# Fitting a nanobody to a BACON domain

How do you cover a protein surface that is oily in one spot and charged in the next? This site on a BACON domain-containing protein from Bacteroides mixes aromatic rings with aspartates and small polar residues, spread over strands and loops. Burying a ring tends to pay, whereas burying a polar group costs energy unless the binder replaces the water it loses.

The target sequence: MTYLKYILLTLITCLALSSCSNEDESVNYKPEPSPFSVKVNENTTVGAAATQITATITAGTDGWWIDVPTGSWCGFNAAVTSYTIYGSGNKTITIYIAANKTGESRTQTVTFHPTFGLAPVTVTIIQGA

The starting binder, a 115-residue nanobody (VHH): EVQLVESGGGLVQTGDSLRLSCAASGSLSDAFVIAWFRQAPGKQRELVARVIRGESPIYADFAKVRFTISRDTAKQTVYLQMSSLRPEDTAVYYCAVLLNKRMYWGQGTQVTVSS

In silico complex, binder last:
């Protein structure tokens, strides 16, 4: 019944519609659900000095990536020049925070992206002046 | 941008082997995840096999013994070797890759396994 639709869709219908529909469907990477979750291990409101916090990712056997905007004052190396990292499974990662020399409080969202259609998790870091 | 095109599907009999190919229009050297999924009529898409860069492949329970995911980076091609096929393996098979923070999907190839 649906085979003819798949064949015709493969050749003619837009990749975006098929991609959106297919990517948004429940994709089970494992026999049992292994929900994607993130626990930040320190306070996400920090002072002006350079510092670091850690976050623990629970992802079963699935891959994920984490990002901030390029050029952010948060990053994934001590020099704060790494703005995307990739990983898999259960892992604790470090978010490095550059000193705030702007004189004003600032906010940065860090986004944790699971793979295969699960919803991202966001963490908001507020750094004082 | 990368396009993925699956091939190698068809009508086979129970017990047969079949090798699916997924040709990429560009380099897969930086792909973080390479996977095969399948979808039977009226069912949700399910994972068949997945490789995360630097890790051993992970298979669904139905595939662990009978199917093998692999790739040839020189040919920019991903494979699914299927053996001991059963009627319940009948589905459209899709390859997918995560590359440069973007998921790419092929259009699928039909596998039909008769009794």
């Amino acid at each position: 019944m649906t085979y003819l639709k798949y064949i015709l869709l493969t050749l003619i219908t837009c990749l975006a519609l098929s991609s959106c529909s297919n990517e948004d469907e429940s994709v089970n990477y494992k026999p049992e659900p292994s929900p994607f979750s993130v626990k930040v291990n320190e306070n996400t409101t920090v002072g002006a000095a350079a510092t670091q916090i850690t976050a623990t990712i629970t992802a079963g056997t699935d891959g994920w990536w984490i990002d901030v905007p390029t050029g952010s004052w948060c990053g994934f190396n001590a020099a704060v020049t790494s703005y995307t990292i990739y990983g898999s499974g259960n892992k604790t990662i470090t978010i490095y925070i550059a000193a705030n020399k702007t004189g004003e409080s600032r906010t940065q969202t860090v986004t944790f992206h699971p793979t295969f259609g699960l919803a991202p998790v966001t963490v908001t870091i507020i750094q004082g002046a | 941008e990368v396009q993925l095109v699956e091939s190698g599907g068809g009508l086979v009999q129970t017990g047969d082997s079949l090798r699916l190919s997924c040709a990429a229009s560009g380099s897969l050297s930086d792909a973080f995840v390479i996977a095969w999924f399948r979808q039977a009529p009226g069912k949700q898409r399910e994972l068949v096999a997945r490789v995360i860069r630097g890790e051993s492949p992970i298979y669904a329970d139905f595939a662990k013994v009978r199917f093998t995911i692999s790739r040839d980076t020189a040919k920019q091609t991903v494979y699914l070797q299927m053996s001991s096929l059963r009627p319940e393996d009948t589905a459209v098979y899709y390859c997918a890759v995560l590359l440069n923070k973007r998921m790419y999907w092929g259009q699928g190839t039909q596998v039909t396994v008769s009794s």

All structures and binding outcomes here are computed, not measured. Numbering runs sequentially along each chain, without an antibody scheme.

In the starting model, the binder's CDR1 loop lays F32 against target G63, Y86 and G87. R50 in CDR2 forms a salt bridge with target D62, as K101 in CDR3 does with target D67, and several binder side chains gather around target F116. Each candidate mutates the working design, meaning the best binder so far.

## N100L+K101H

Which way does N100L+K101H shift affinity?

Prediction: Sharply downward, so the starting design stays.

In CDR3, N100 only grazes target Y86, but K101 lies against target W65, hydrogen-bonds to T84 and pairs with D67. The candidate has no reliable pose. Histidine, shorter and mostly neutral, probably cannot replace that lysine, although the mutations are not tested separately.

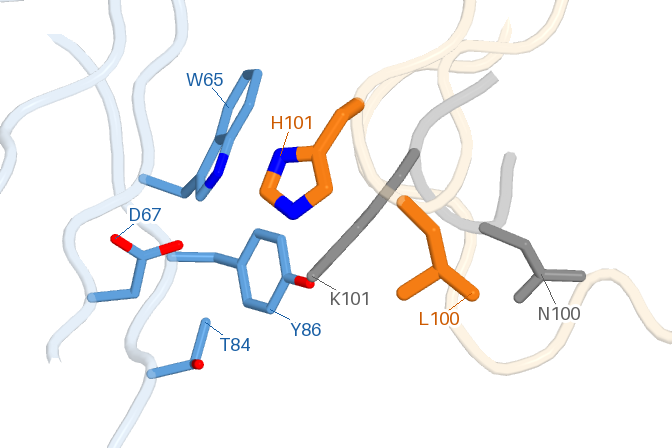
K101H and N100L, with old side chains in gray, new ones in orange, and target W65, D67, T84 and Y86 in blue. Here and below, any dashes link polar atoms that lie close in one sampled model; the discussion ignores those that don't recur across predictions.

## F32W+E55L

Does F32W+E55L loosen the binder's hold?

Prediction: Yes, greatly, and neither mutation is kept.

Tryptophan enlarges the ring resting on target G63, Y86 and G87, while leucine cannot make the hydrogen bond from E55 in CDR2 to target S88. Either could matter, and the modelled complex is too uncertain to say which.

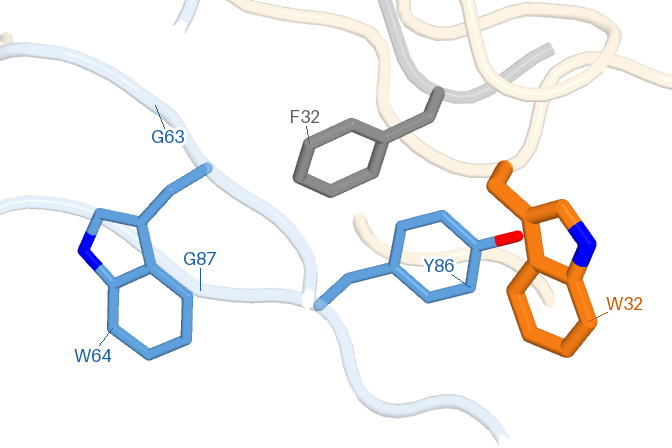
F32W beside target G63, W64, Y86 and G87.

## I52Y+I58R

Is I52Y+I58R a stronger binder, a weaker one, or no different?

Prediction: Much stronger, and it becomes the working design.

In CDR2, I52 touches target D62 and S88. In a shifted pose, Y52 spans target D62, G63, T115 and F116, hydrogen-bonding to T115 and the G63 backbone. R58 rests on target T61 as isoleucine does, and binder R50 loses its packing against target D62 but keeps the salt bridge. The ring's broader reach plausibly explains the gain, though arginine may contribute.

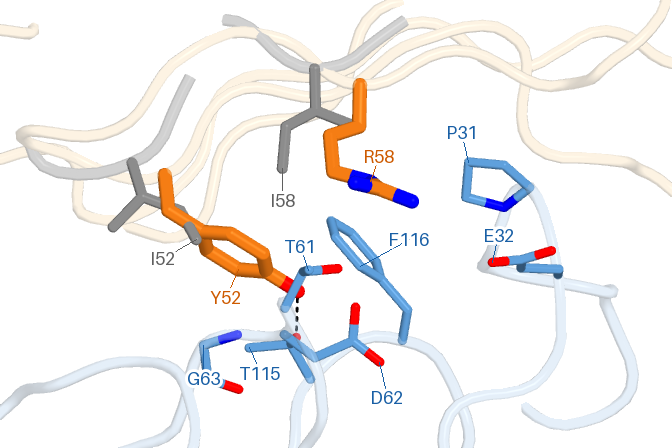
I52Y and I58R with target T61, D62, G63, T115 and F116.

## Y52F+K101R

Where does Y52F+K101R send affinity?

Prediction: Far lower, leaving the working design as it is.

Phenylalanine lacks the hydroxyl that bonds to target G63 and T115. Arginine preserves the charge facing target D67, but brings a broader tip to the space by W65 and T84. Both mutations look conservative, yet together they give no dependable pose, so the cause is unresolved.

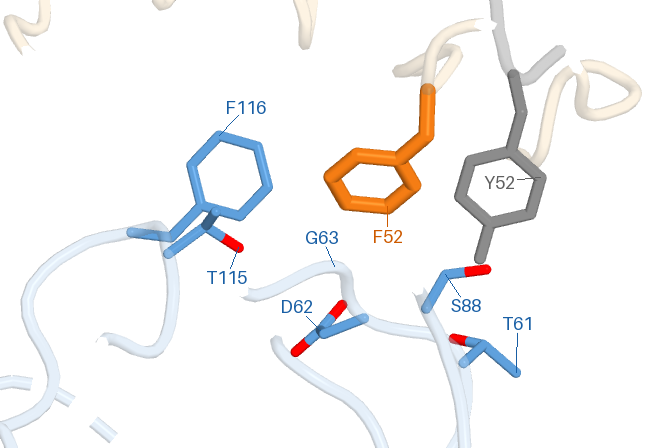
Y52F near target D62, G63, T115 and F116.

## R50K+Y52A

Does R50K+Y52A weaken the grip on the target?

Prediction: Yes, severely, so R50 and Y52 stay.

Alanine removes the ring that reaches target T115 and F116. Lysine keeps R50's charge but may not reproduce its bonding to target T61 and D62. The missing ring is a reasonable suspect, though there is no trustworthy structure to check.

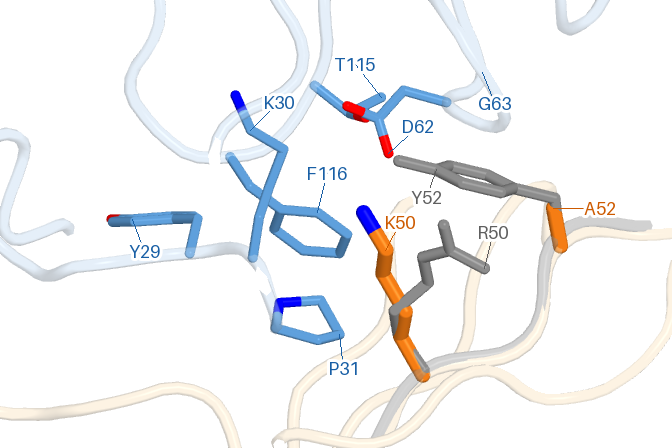
Y52A and R50K laid onto the earlier pose, near target D62, G63, T115 and F116.

## Y52V+R58N

Stronger, weaker or unchanged: where does Y52V+R58N belong?

Prediction: Much weaker, and the candidate is dropped.

Both CDR2 side chains get shorter, and no clear binding arrangement emerges. Valine probably cannot stretch from target D62 to F116 as tyrosine does, and asparagine may lose R58's contact with target T61.

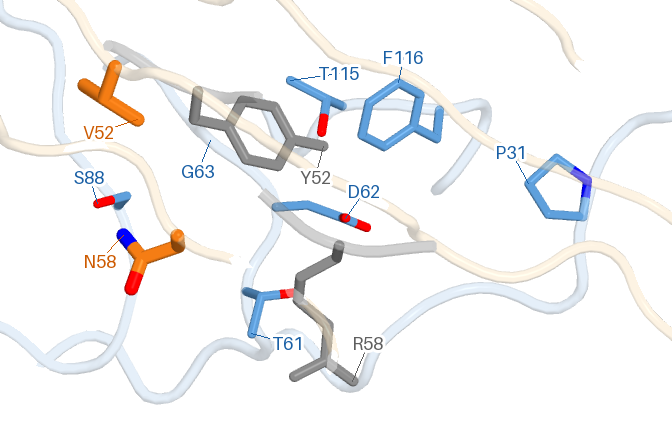
Y52V and R58N with target T61, D62, G63, T115 and F116.

## F32W

In which direction does F32W alone move affinity?

Prediction: Steeply down, so F32 remains.

In the working design, F32 nestles against target G63, W64, Y86 and T115. With tryptophan the pose shifts, and the ring touches target Y86 and G87 instead. The larger ring apparently fits this spot poorly, which could also account for the result with F32W+E55L.

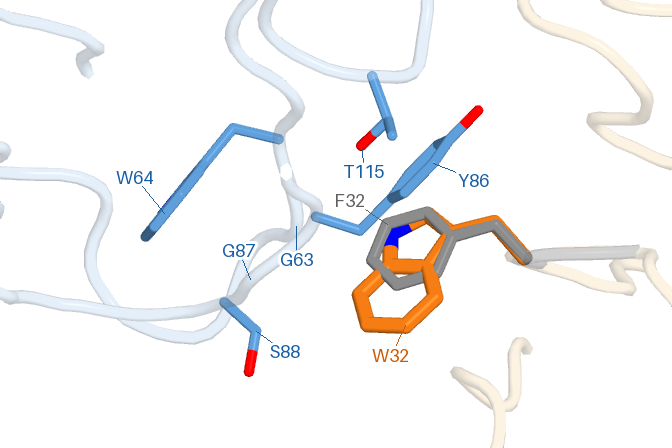
F32W near target G63, W64, Y86, G87 and T115, with the old binder laid onto the new pose.

## F32V

Is the hold reduced by F32V?

Prediction: Yes, drastically, and the working design keeps phenylalanine.

Valine is hydrophobic too, but its short, branched side chain offers no flat face to target W64 and Y86, and the binder cannot be placed with confidence. With both a larger and a smaller residue faring badly, shape seems to matter here.

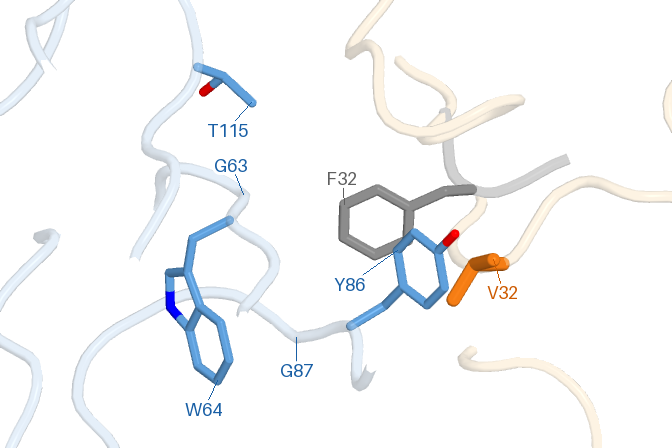
F32V beside target G63, W64, Y86 and T115.

## R50N+K101N

Does R50N+K101N count as stronger, weaker or the same?

Prediction: Far weaker, so it is set aside.

Short, neutral asparagines cannot form the salt bridges to target D62 and D67, and offer less surface to target F116 and W65. Lost charge or reach could explain the lack of a settled pose, but the two positions need not matter equally.

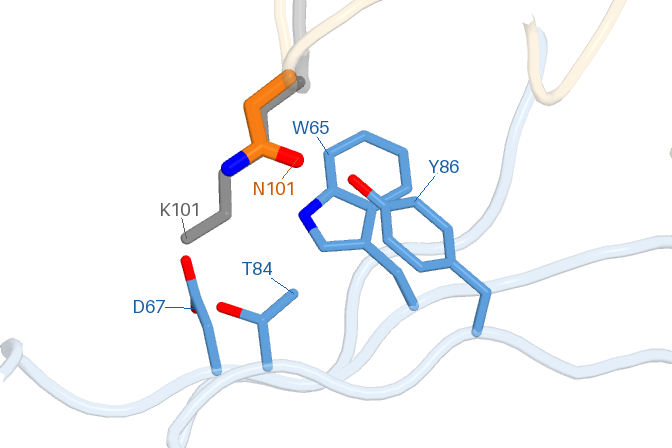
K101N laid onto the earlier pose, with target W65, D67, T84 and Y86.

## E55T

Which way does affinity go with E55T?

Prediction: Upward, and T55 joins the working design.

E55 hydrogen-bonds to target S88, whereas threonine merely brushes it in a shifted pose. These contacts do not explain the gain. One possibility is that shedding a negative charge helps a loop that binds near target D62.

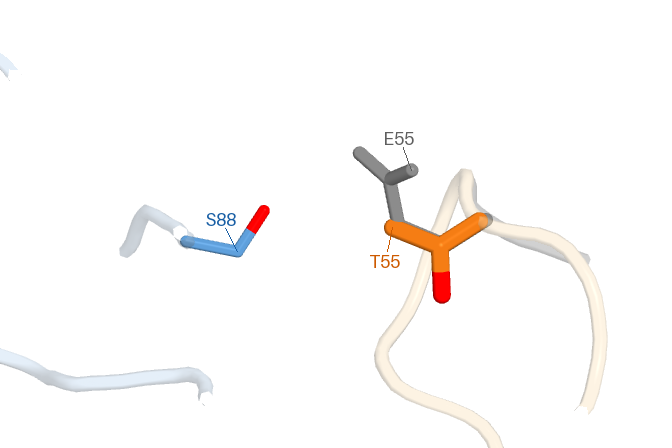
E55T and target S88, with the old binder laid onto the new pose.

## Y52W

Does Y52W cost the binder some of its grip?

Prediction: Yes, a great deal, so Y52 is retained.

Tryptophan is still aromatic, but the candidate yields no credible pose. Its fused rings may be too bulky for the place that tyrosine occupies among target D62, G63, T115 and F116.

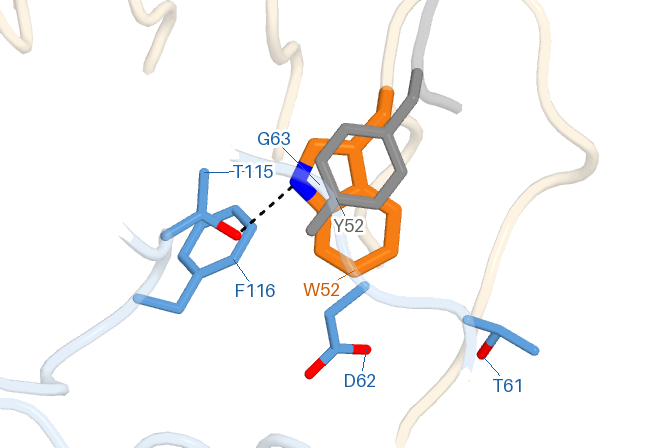
Y52W with target D62, G63, T115 and F116.

## Y52I+R58L

How should Y52I+R58L be classed: stronger, weaker or unchanged?

Prediction: Weaker, and neither mutation carries forward.

The pose shifts, with I52 touching target D62, G63 and S88 but lacking tyrosine's hydrogen bonds and its reach to T115 and F116. L58 scarcely meets target T61. Binder L98 gains contact with target W65, apparently too little to offset the sparser CDR2 interface.

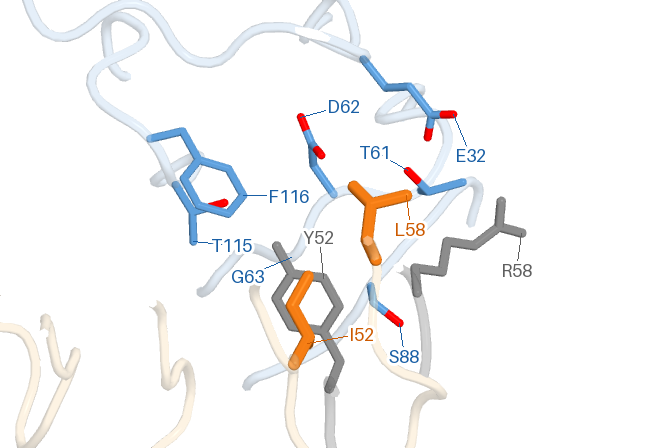
Y52I and R58L near target T61, D62, G63, S88, T115 and F116.

## F32Y+Y52D

What direction does affinity take with F32Y+Y52D?

Prediction: A long way down, so the working design stands.

F32Y adds a hydroxyl to the ring lying against target G63, W64 and Y86. Y52D swaps a ring for a negative charge beside target D62. Crowding and repulsion are both plausible, but the structure is too uncertain to distinguish them.

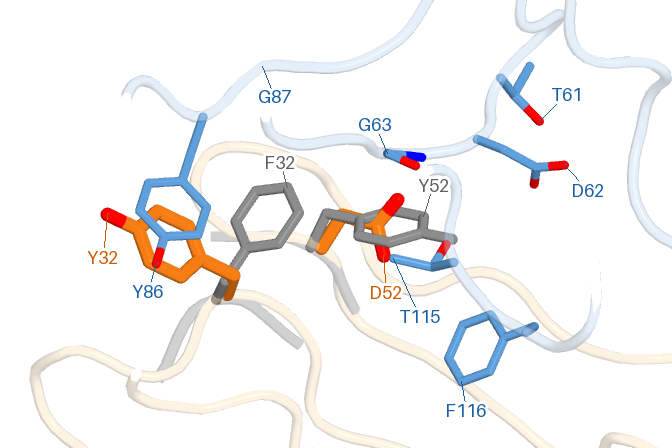
Y52D and F32Y laid onto the earlier pose, near target D62, G63, Y86 and F116.

## V33L+R50Y

Does V33L+R50Y loosen the hold?

Prediction: No, the hold becomes firmer, and both mutations are adopted.

Position 33 in CDR1 and position 50 touch target F116 before and after. Y50 gives up arginine's hydrogen bonds to target T61 and its salt bridge with D62. As the pose shifts, binder L47 meets target F116, binder M103 leaves it, and binder L98 meets target W65. Better hydrophobic packing may outweigh the lost polar bonds, though neither mutation can be credited alone.

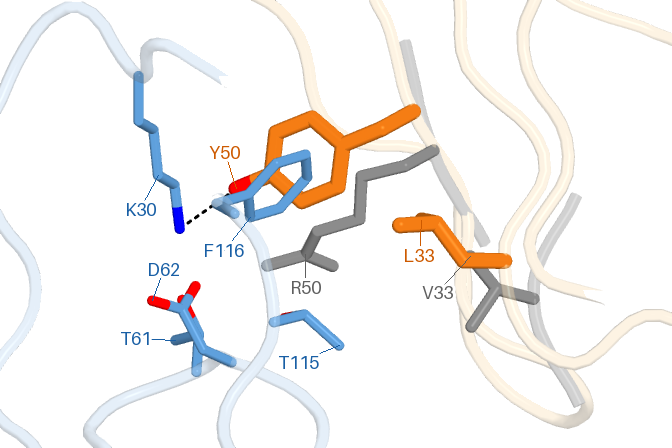
R50Y and V33L with target T61, D62, T115 and F116.

## R53S+M103R

Is binding stronger, weaker or unchanged with R53S+M103R?

Prediction: Weaker, so R53 and M103 stay.

R53 in CDR2 skims target Y86, while serine makes no lasting contact. In CDR3, M103 has no steady partner, and arginine adds a hydrogen bond to the backbone of target T115. The contacts offer no clear reason for the decline, although stripping water from arginine may cost more than its bond returns.

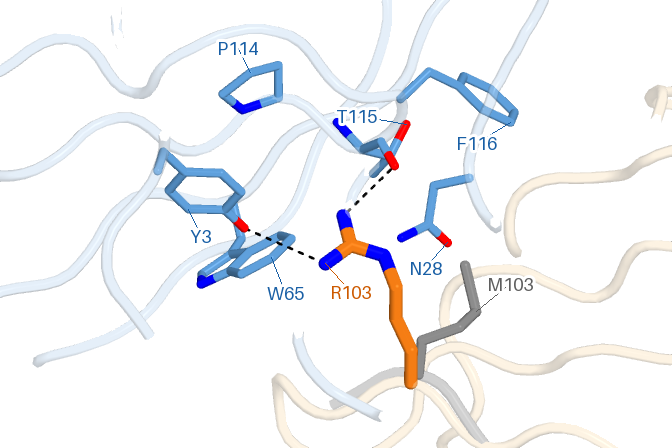
M103R near target W65, P114, T115 and F116, with the old binder laid onto the new pose.

## L33T+Y52F

Which way does L33T+Y52F push affinity?

Prediction: Strongly downward, and the pair is discarded.

The pose shifts. T33 still touches target F116, but presents a smaller, more polar side chain to that ring. F52 keeps tyrosine's packing partners while losing the hydrogen bonds to target G63 and T115. This candidate alone cannot separate those costs.

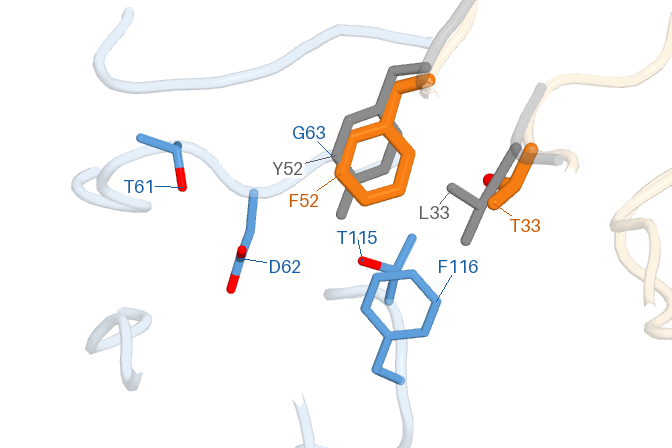
Y52F and L33T beside target D62, G63, T115 and F116.

## Y52F

Does Y52F by itself reduce the hold?

Prediction: No, the hold is about the same, and the working design keeps Y52.

The hydrogen bonds go, but the ring still covers target D62, G63, T115 and F116, and a shift brings binder F32 against target G87. The ring therefore seems more important than its hydroxyl. That points to L33T, alone or in combination, in the previous loss. It also casts suspicion on K101R in Y52F+K101R, although that candidate has a different background.

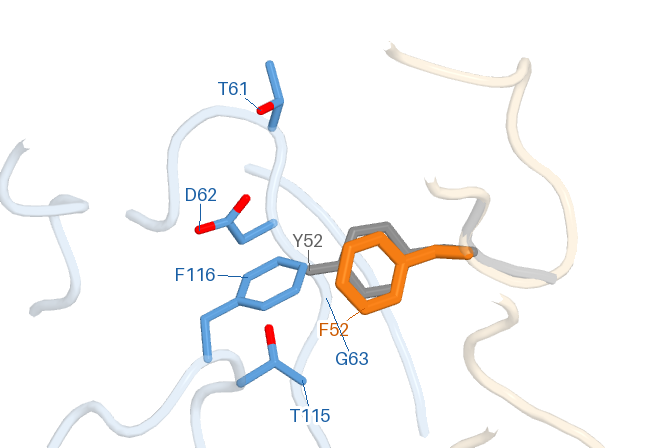
Y52F near target D62, G63, T115 and F116, with the old binder laid onto the new pose.

## Y52P+L98I

Where does Y52P+L98I land: stronger, weaker or no change?

Prediction: Much weaker, so it is not taken up.

Proline removes the aromatic surface facing target G63 and F116 and constrains the CDR2 backbone. In CDR3, isoleucine reshapes the side chain that meets target W65. No convincing pose results, perhaps because CDR2 is distorted, but L98I may share responsibility.

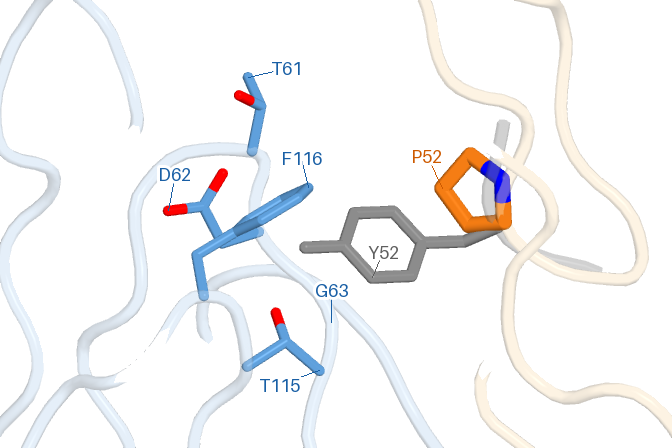
Y52P laid onto the earlier pose, with target D62, G63, T115 and F116.

## The resulting design

The best design overall carries V33L+R50Y+I52Y+E55T+I58R. It has a confidently modelled interface and is predicted to bind far better than the starting nanobody.

Its sequence: EVQLVESGGGLVQTGDSLRLSCAASGSLSDAFLIAWFRQAPGKQRELVAYVYRGTSPRYADFAKVRFTISRDTAKQTVYLQMSSLRPEDTAVYYCAVLLNKRMYWGQGTQVTVSS

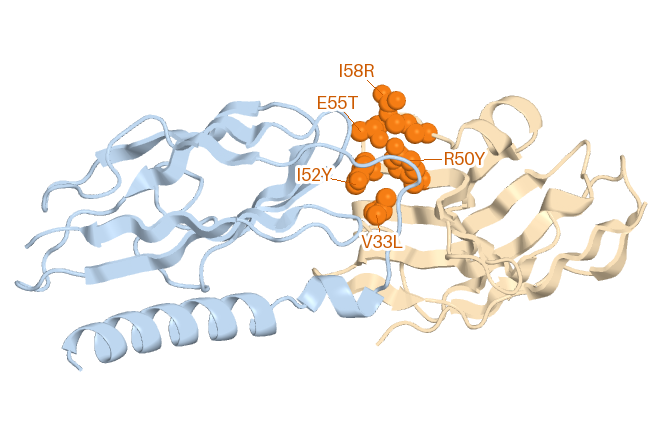
The final complex, with the target in pale blue, the binder in pale orange, and side chains that differ from the start as orange spheres.

## What this target wants from a binder

The predictions favor aromatic rings of a particular size around target G63. Binder position 32 prefers phenylalanine, against target W64 and Y86, over tryptophan or valine. Position 52 takes tyrosine or phenylalanine, reaching target T115 and F116. Tryptophan fares badly there, as do, to varying degrees, all the paired mutations that make it nonaromatic.

Around target F116, the models favor hydrophobic cover from L33 and Y50, supported by framework F37 and L47. Threonine at 33 looks risky, whereas the salt bridge to target D62 appears dispensable. In CDR3, they favor keeping L98 on target W65 and K101 paired with target D67, though neither is mutated alone.

At the margins, the predictions prefer threonine to glutamate at 55, and support R58 only in company with Y52. They give little reason to chase hydrogen bonds for their own sake: on this surface, well-fitted packing appears to be the better guide.